# Fitting a nanobody to a DUF3168 domain-containing protein

The site on this DUF3168 domain-containing protein from Carnobacterium maltaromaticum posed a problem of mixed chemistry. Its helices and loops set aliphatic side chains among glutamates and lysines, so a binder had to cover nonpolar surface without stranding polar groups away from water. Nothing was tested at the bench: all structures and effects on binding were model predictions.

Target sequence: MIPTDEVYSILMNDEPLLALVNKKMIFSFFIPEDDKKVEKSPIVRLNEVGEVPSSFASNVPCSMTWAVQISAWSPETSILIAVQQRLDKVMLQNGWIMARNYPIGQDPDMTEFMMLARVYQTTKIITID

Starting nanobody (VHH): EVQLVESGGGQVETGGSLRLSCQASGSIDNILVMAWFRQRPGKEREFVATILQKLGTVTYGSSVKGRFTISRDNAKSTVYLQMNSLKPEDTAVYYCYAVRVFSESWGQGTQVTVSS

Predicted structure:
Amino acid sequence: MIPTDEVYSILMNDEPLLALVNKKMIFSFFIPEDDKKVEKSPIVRLNEVGEVPSSFASNVPCSMTWAVQISAWSPETSILIAVQQRLDKVMLQNGWIMARNYPIGQDPDMTEFMMLARVYQTTKIITID
Amino acid sequence: EVQLVESGGGQVETGGSLRLSCQASGSIDNILVMAWFRQRPGKEREFVATILQKLGTVTYGSSVKGRFTISRDNAKSTVYLQMNSLKPEDTAVYYCYAVRVFSESWGQGTQVTVSS
Repeated sequence: MIPTDEVYSILMNDEPLLALVNKKMIFSFFIPEDDKKVEKSPIVRLNEVGEVPSSFASNVPCSMTWAVQISAWSPETSILIAVQQRLDKVMLQNGWIMARNYPIGQDPDMTEFMMLARVYQTTKIITID
Repeated sequence: EVQLVESGGGQVETGGSLRLSCQASGSIDNILVMAWFRQRPGKEREFVATILQKLGTVTYGSSVKGRFTISRDNAKSTVYLQMNSLKPEDTAVYYCYAVRVFSESWGQGTQVTVSS
């Protein structure tokens, strides 16, 4: 299992989020070109931003920090703020803490869209064999 | 605050139709989304349909797609759920749901009962 799979499952199980975002518009890694349309917004993308050892036992790593960026696009900034609020709540309920906020701004490559991005992180215990 | 009042529930035979209404009042100018959820007996509340207020984009749950239609009347601040080809599995309490930037509101629910 990779970090984006866990986050994807978290989002798919949150019924209030699905009132804001069509579940078919939640993507891992990349957004298909045919789906980059205003009428399909909000659009959500998940991407991993790193894994680092976060604790040690006898100088051997025994935990990892997983970090996933969640990005969202909509022409309506108020929708993006509502998505942000829901994401923070559902991620925290599932043990992921917001670690980095990128302010809402216009996407320079998709100028009809405003964009948000937030990095969430959690700690995983390493099974040492 | 936003107040949501559902109406139009009732009893209907399998294959029949009902139209639910949800009228919003109070601080309605900033509603972003209106949606319908339902809670079937012994089940958790599940998503049925949503309509984005500004863009008008609609989305449906897979179990109701093709049979249910969500729509709105801006002048009346009302959202409708037209339910066609009803099945006994559609028996549930139907809830209206509204989202603003910093708050959400639920209606009290309206019972729909589909007899076999």

Residues were numbered sequentially along each chain, not by an antibody scheme.

## 1. Leu32 to Gln

Swapping Leu32 to Gln in the binder's CDR1 made predicted affinity fall sharply. Leucine had rested against target Ser78 and Ile79, whereas the variant could not be placed reliably. A polar amide probably made a poor partner for that isoleucine, and leucine stayed.

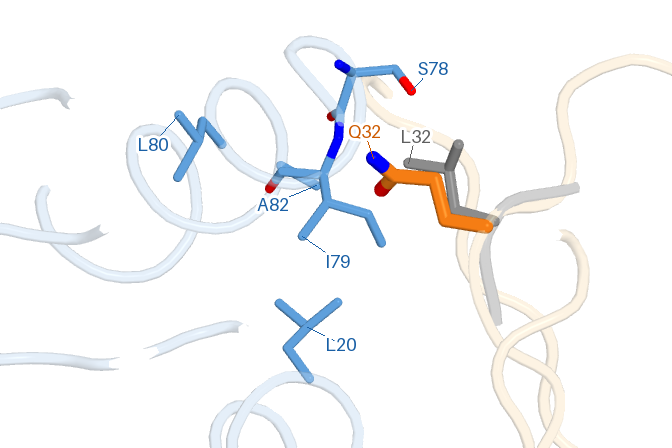
Leu32 to Gln, overlaid on the earlier pose near target Ser78 and Ile79, with the old side chain gray, the new one orange and target residues blue. Dashes in these pictures mark polar contacts in a single prediction; the description keeps to bonds found in a majority of the models.

## 2. Leu52 to Phe

In CDR2, Leu52 to Phe was predicted to boost binding greatly. Leucine had only grazed target Ser41 and Pro42, while phenylalanine lay against Leu20, Pro42 and Ile79, apparently bridging a hydrophobic patch that leucine could not span. Elsewhere, binder Phe37 gained contact with target Pro16, and binder Leu55 eased away from target Val38. This variant became the best design so far.

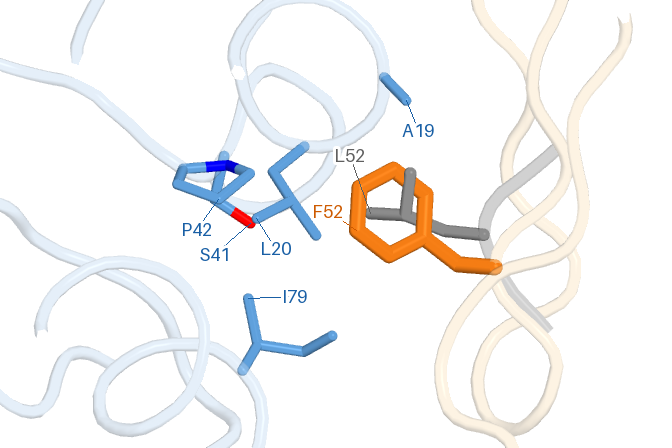
Leu52 to Phe among target Leu20, Pro42 and Ile79.

## 3. Thr50 to Ile and Lys54 to Asp

A variant with two CDR2 swaps, Thr50 to Ile and Lys54 to Asp, scored far below the best design so far and had no dependable pose. Threonine had hydrogen-bonded to the backbone of target Ala19, and lysine had lain against target Glu76. Either removing the hydroxyl or putting an acid beside the glutamate could have been responsible. Neither swap was kept.

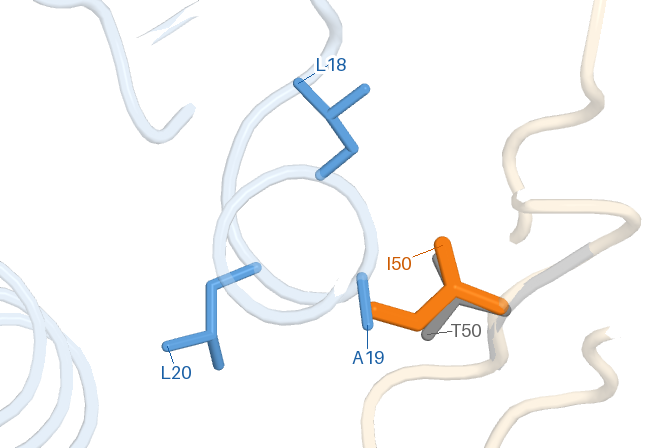
Thr50 to Ile, overlaid on the earlier pose beside target Leu18, Ala19 and Leu20.

## 4. Thr50 to Leu and Tyr97 to Trp

Predicted binding was greatly reduced when Thr50 to Leu was paired with Tyr97 to Trp in CDR3. Leucine still touched target Ala19 but lacked the hydrogen bond, and tryptophan met target Pro16 and Leu20 where tyrosine had met Ala19. The nanobody shifted: its Leu32 traded target Ile79 for Ile81 and Ala82, and its Phe47 lost both target Leu18 and a backbone hydrogen bond to Glu15. Added bulk at either position may have unseated it, and both swaps were dropped.

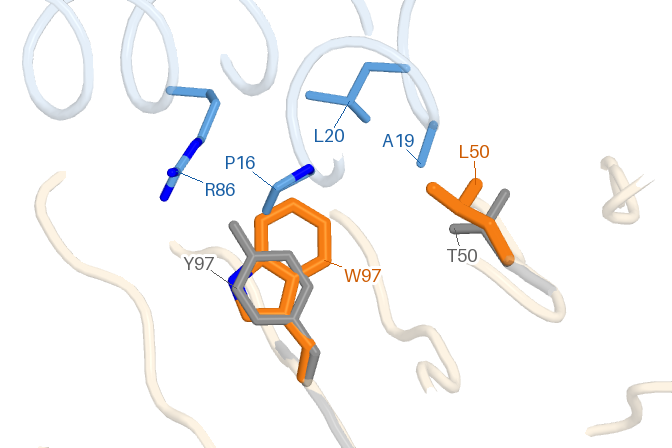
Thr50 to Leu and Tyr97 to Trp near target Pro16, Ala19 and Leu20, with the old binder overlaid on the new pose.

## 5. Tyr97 to Lys

The single swap Tyr97 to Lys ranked far lower than the best design so far. No reliable complex emerged, suggesting that a flexible, charged chain could not replace the ring that had covered target Ala19.

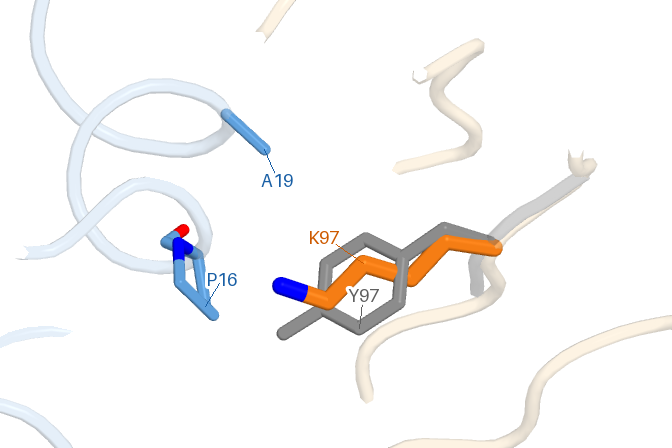
Tyr97 to Lys, overlaid on the earlier pose near target Pro16 and Ala19.

## 6. Leu32 to Tyr and Thr59 to Val

Together, Leu32 to Tyr and Thr59 to Val in CDR2 were predicted to diminish binding severely. The original residues had touched target Ser78 and Ile79, and target Asn22, respectively; the variant's placement was uncertain. Tyrosine may have crowded the helix, or valine may have suited the polar asparagine poorly, but the effects could not be separated.

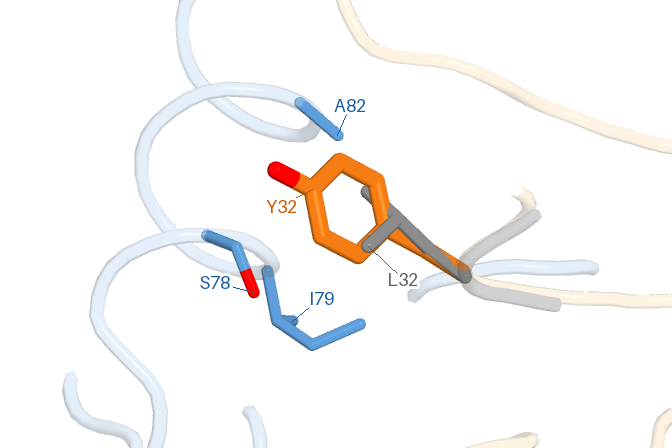
Leu32 to Tyr, overlaid on the earlier pose beside target Ser78, Ile79 and Ala82.

## 7. Val101 to Ala

With Val101 to Ala in CDR3, predicted affinity rose. Valine had touched target Ser78 and Ile81, and alanine kept only Ile81. The contacts alone did not explain the gain, although a smaller side chain may have let the loop sit more comfortably against the helix. Ala101 joined Phe52 in the best design so far.

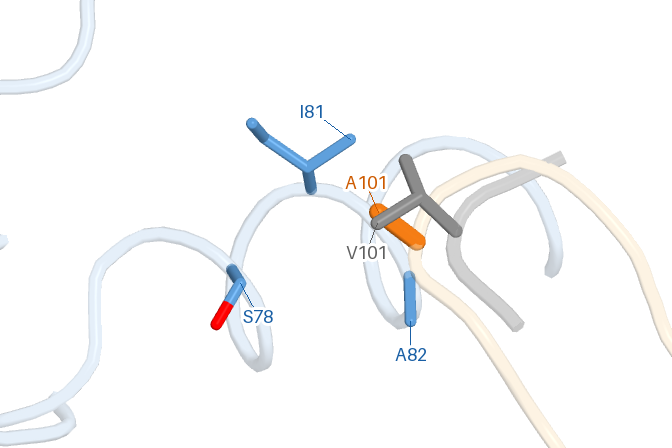
Val101 to Ala beside target Ser78, Ile81 and Ala82.

## 8. Leu55 to Arg

Swapping Leu55 to Arg in CDR2 left predicted binding essentially unchanged. Leucine had skimmed target Val38, Ser41, Pro75 and Glu76, while arginine settled against Val38. That firmer contact may have been offset by the cost of ordering a long chain. Leucine was retained.

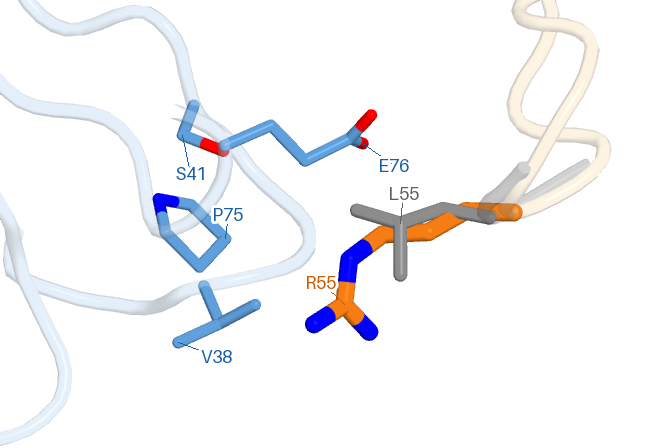
Leu55 to Arg near target Val38, Ser41, Pro75 and Glu76.

## 9. Phe52 to Trp

Predicted affinity fell steeply with Phe52 to Trp. Phenylalanine had fitted among target Leu20, Pro42 and Ile79, but the variant found no convincing pose. The fused rings were probably too large for that space.

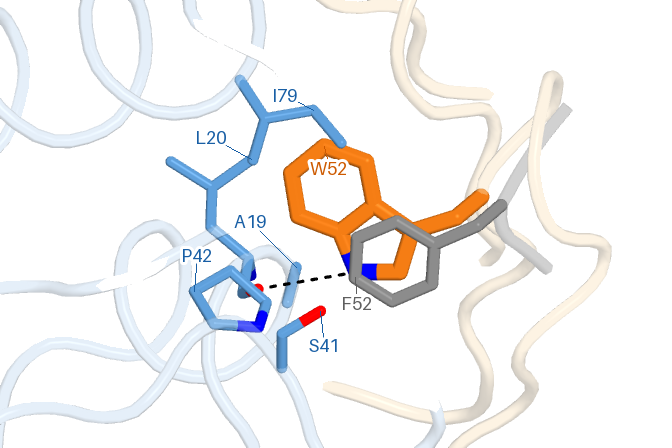
Phe52 to Trp with target Leu20, Pro42 and Ile79.

## 10. Phe52 to Tyr

The Phe52 to Tyr variant scored below the best design so far. Its ring kept contact with target Leu20, Pro42 and Ile79 and added a hydrogen bond to the Leu20 backbone, while a salt bridge from binder Glu104 to target Lys89 disappeared. The new bond perhaps failed to repay the cost of stripping water from the hydroxyl. Phenylalanine stayed.

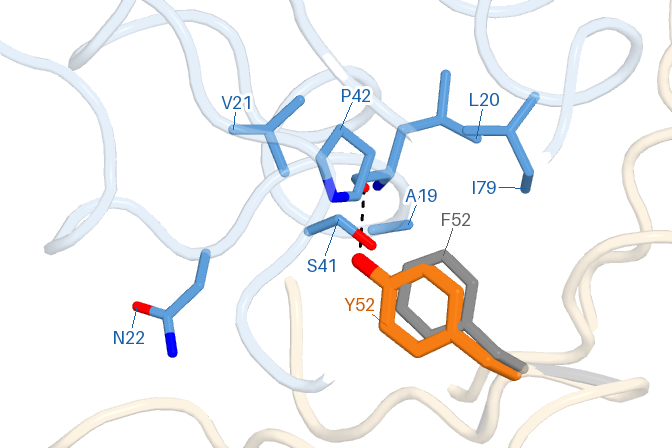
Phe52 to Tyr among target Leu20, Pro42 and Ile79.

## 11. Val99 to Ala

In CDR3, Val99 to Ala was predicted to diminish binding. Valine had pressed against target Leu20, which alanine scarcely reached, and binder Glu104 again lost its salt bridge. Trimming the side chain probably left a gap in the hydrophobic packing.

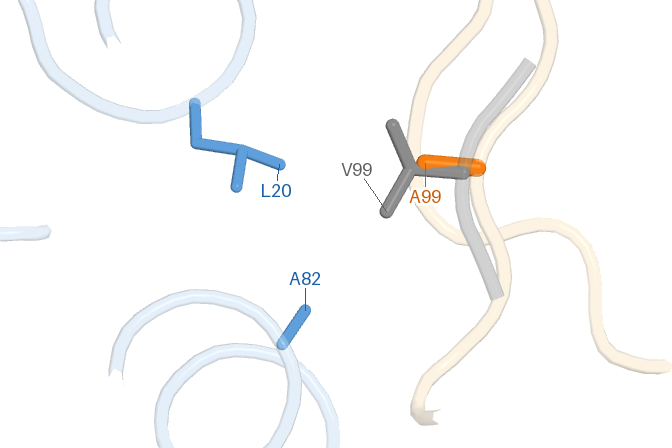
Val99 to Ala beside target Leu20 and Ala82.

## 12. Arg100 to Tyr

Changing the neighboring Arg100 to Tyr reduced predicted binding. Arginine had only brushed target Ala82, and tyrosine made no lasting contact. However, binder Val33 lost target Leu20, binder Ala101 lost target Ile81, and the Glu104 salt bridge went too. These losses suggested an indirect effect through the shape of CDR3.

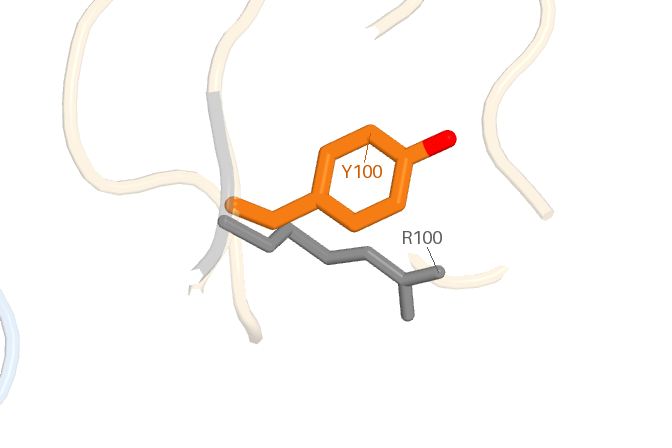
Arg100 to Tyr, with no target residue near enough to be drawn.

## 13. Thr50 to Leu

On its own, Thr50 to Leu ranked far lower than the best design so far and gave no trustworthy pose. This swap therefore needed no help from Trp97 to do harm. Every replacement tried here had removed the hydroxyl that could bond to the backbone of target Ala19 while also adding bulk, so either change could have mattered.

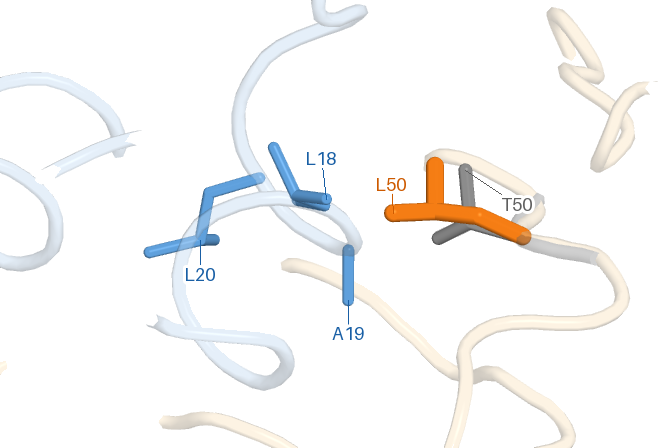
Thr50 to Leu, overlaid on the earlier pose near target Leu18, Ala19 and Leu20.

## 14. Thr57 to His

The CDR2 swap Thr57 to His scored about level with the best design so far. Histidine preserved threonine's contact with target Glu39 and added a hydrogen bond to the backbone of target Ser41. That bond may merely have replaced one to water, and the swap was not carried forward.

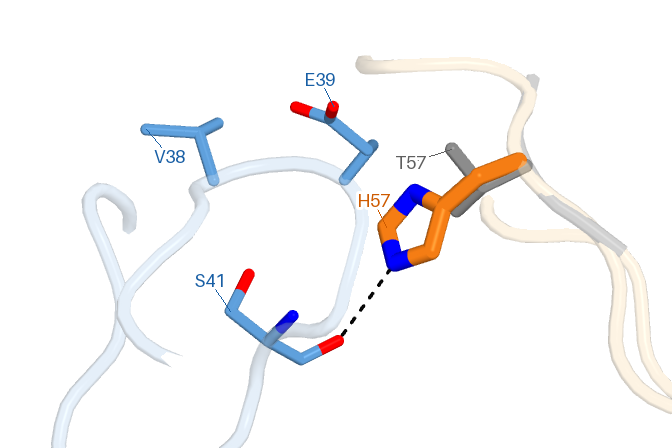
Thr57 to His beside target Val38, Glu39 and Ser41.

## 15. Val33 to Ile and Phe102 to Tyr

Combining Val33 to Ile in CDR1 with Phe102 to Tyr in CDR3 improved predicted binding. Isoleucine kept valine's contact with target Leu20 and reached Ala19, while tyrosine covered target Ile81 and Gln85 as phenylalanine had. Fuller packing was a plausible cause, but neither swap was tested alone. The gain came despite loss of the binder's Glu104 salt bridge, suggesting that it was dispensable. Both swaps were kept.

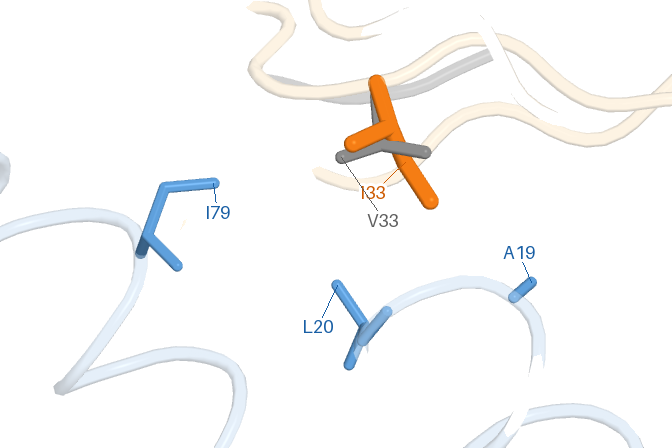
Val33 to Ile near target Ala19, Leu20 and Ile79.

## 16. Leu55 to Arg

On this updated design, Leu55 to Arg made no clear difference to predicted affinity. Arginine again turned leucine's glancing approach to target Val38 into firmer contact, while binder Thr57 slipped off target Glu39. The position appeared tolerant, and leucine remained.

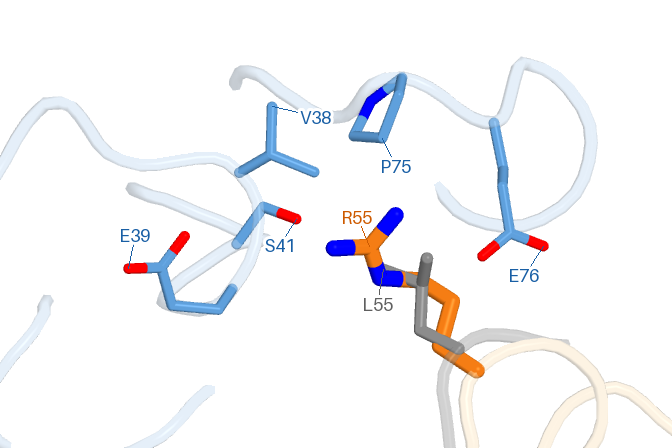
Leu55 to Arg with target Val38, Glu39, Ser41 and Glu76.

## The resulting design

The best design overall was variant 15, carrying Val33 to Ile, Leu52 to Phe, Val101 to Ala and Phe102 to Tyr. It ranked far higher than the start, and its interface was predicted with confidence.

Final sequence: EVQLVESGGGQVETGGSLRLSCQASGSIDNILIMAWFRQRPGKEREFVATIFQKLGTVTYGSSVKGRFTISRDNAKSTVYLQMNSLKPEDTAVYYCYAVRAYSESWGQGTQVTVSS

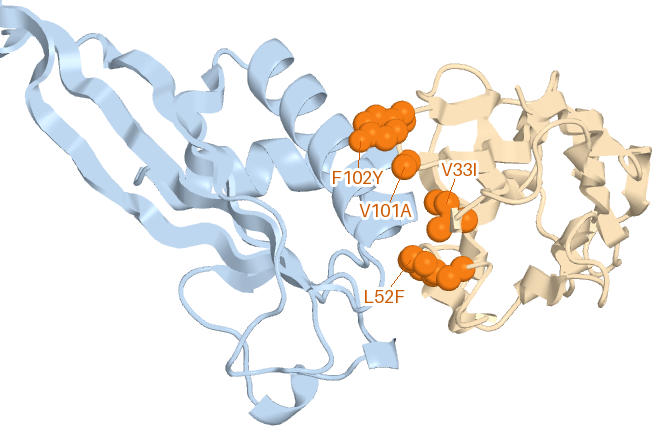
The whole final complex, with the target pale blue, the binder pale orange and side chains that differ from the start as orange spheres.

## What the predictions favored

The predictions favored closely fitted nonpolar cover over target Ala19, Leu20, Pro42, Ile79 and Ile81. On the binder, that meant phenylalanine at 52, leucine at 32, valine at 99, tyrosine at 97 and a small alanine at 101, with Ile33 and Tyr102 supported only as a pair. Framework Phe37 and Phe47 also lay against the target's Ala19 helix, though neither was varied. Binder position 50 was best served by threonine, small and able to hydrogen-bond to the target backbone, and Arg100 was worth keeping despite little direct contact.

Extra contacts from binder positions 55 and 57 brought no predicted benefit. The swaps to avoid were glutamine at 32, lysine at 97, larger aliphatic residues at 50, alanine at 99, tyrosine at 100, and a hydroxylated or enlarged ring at 52.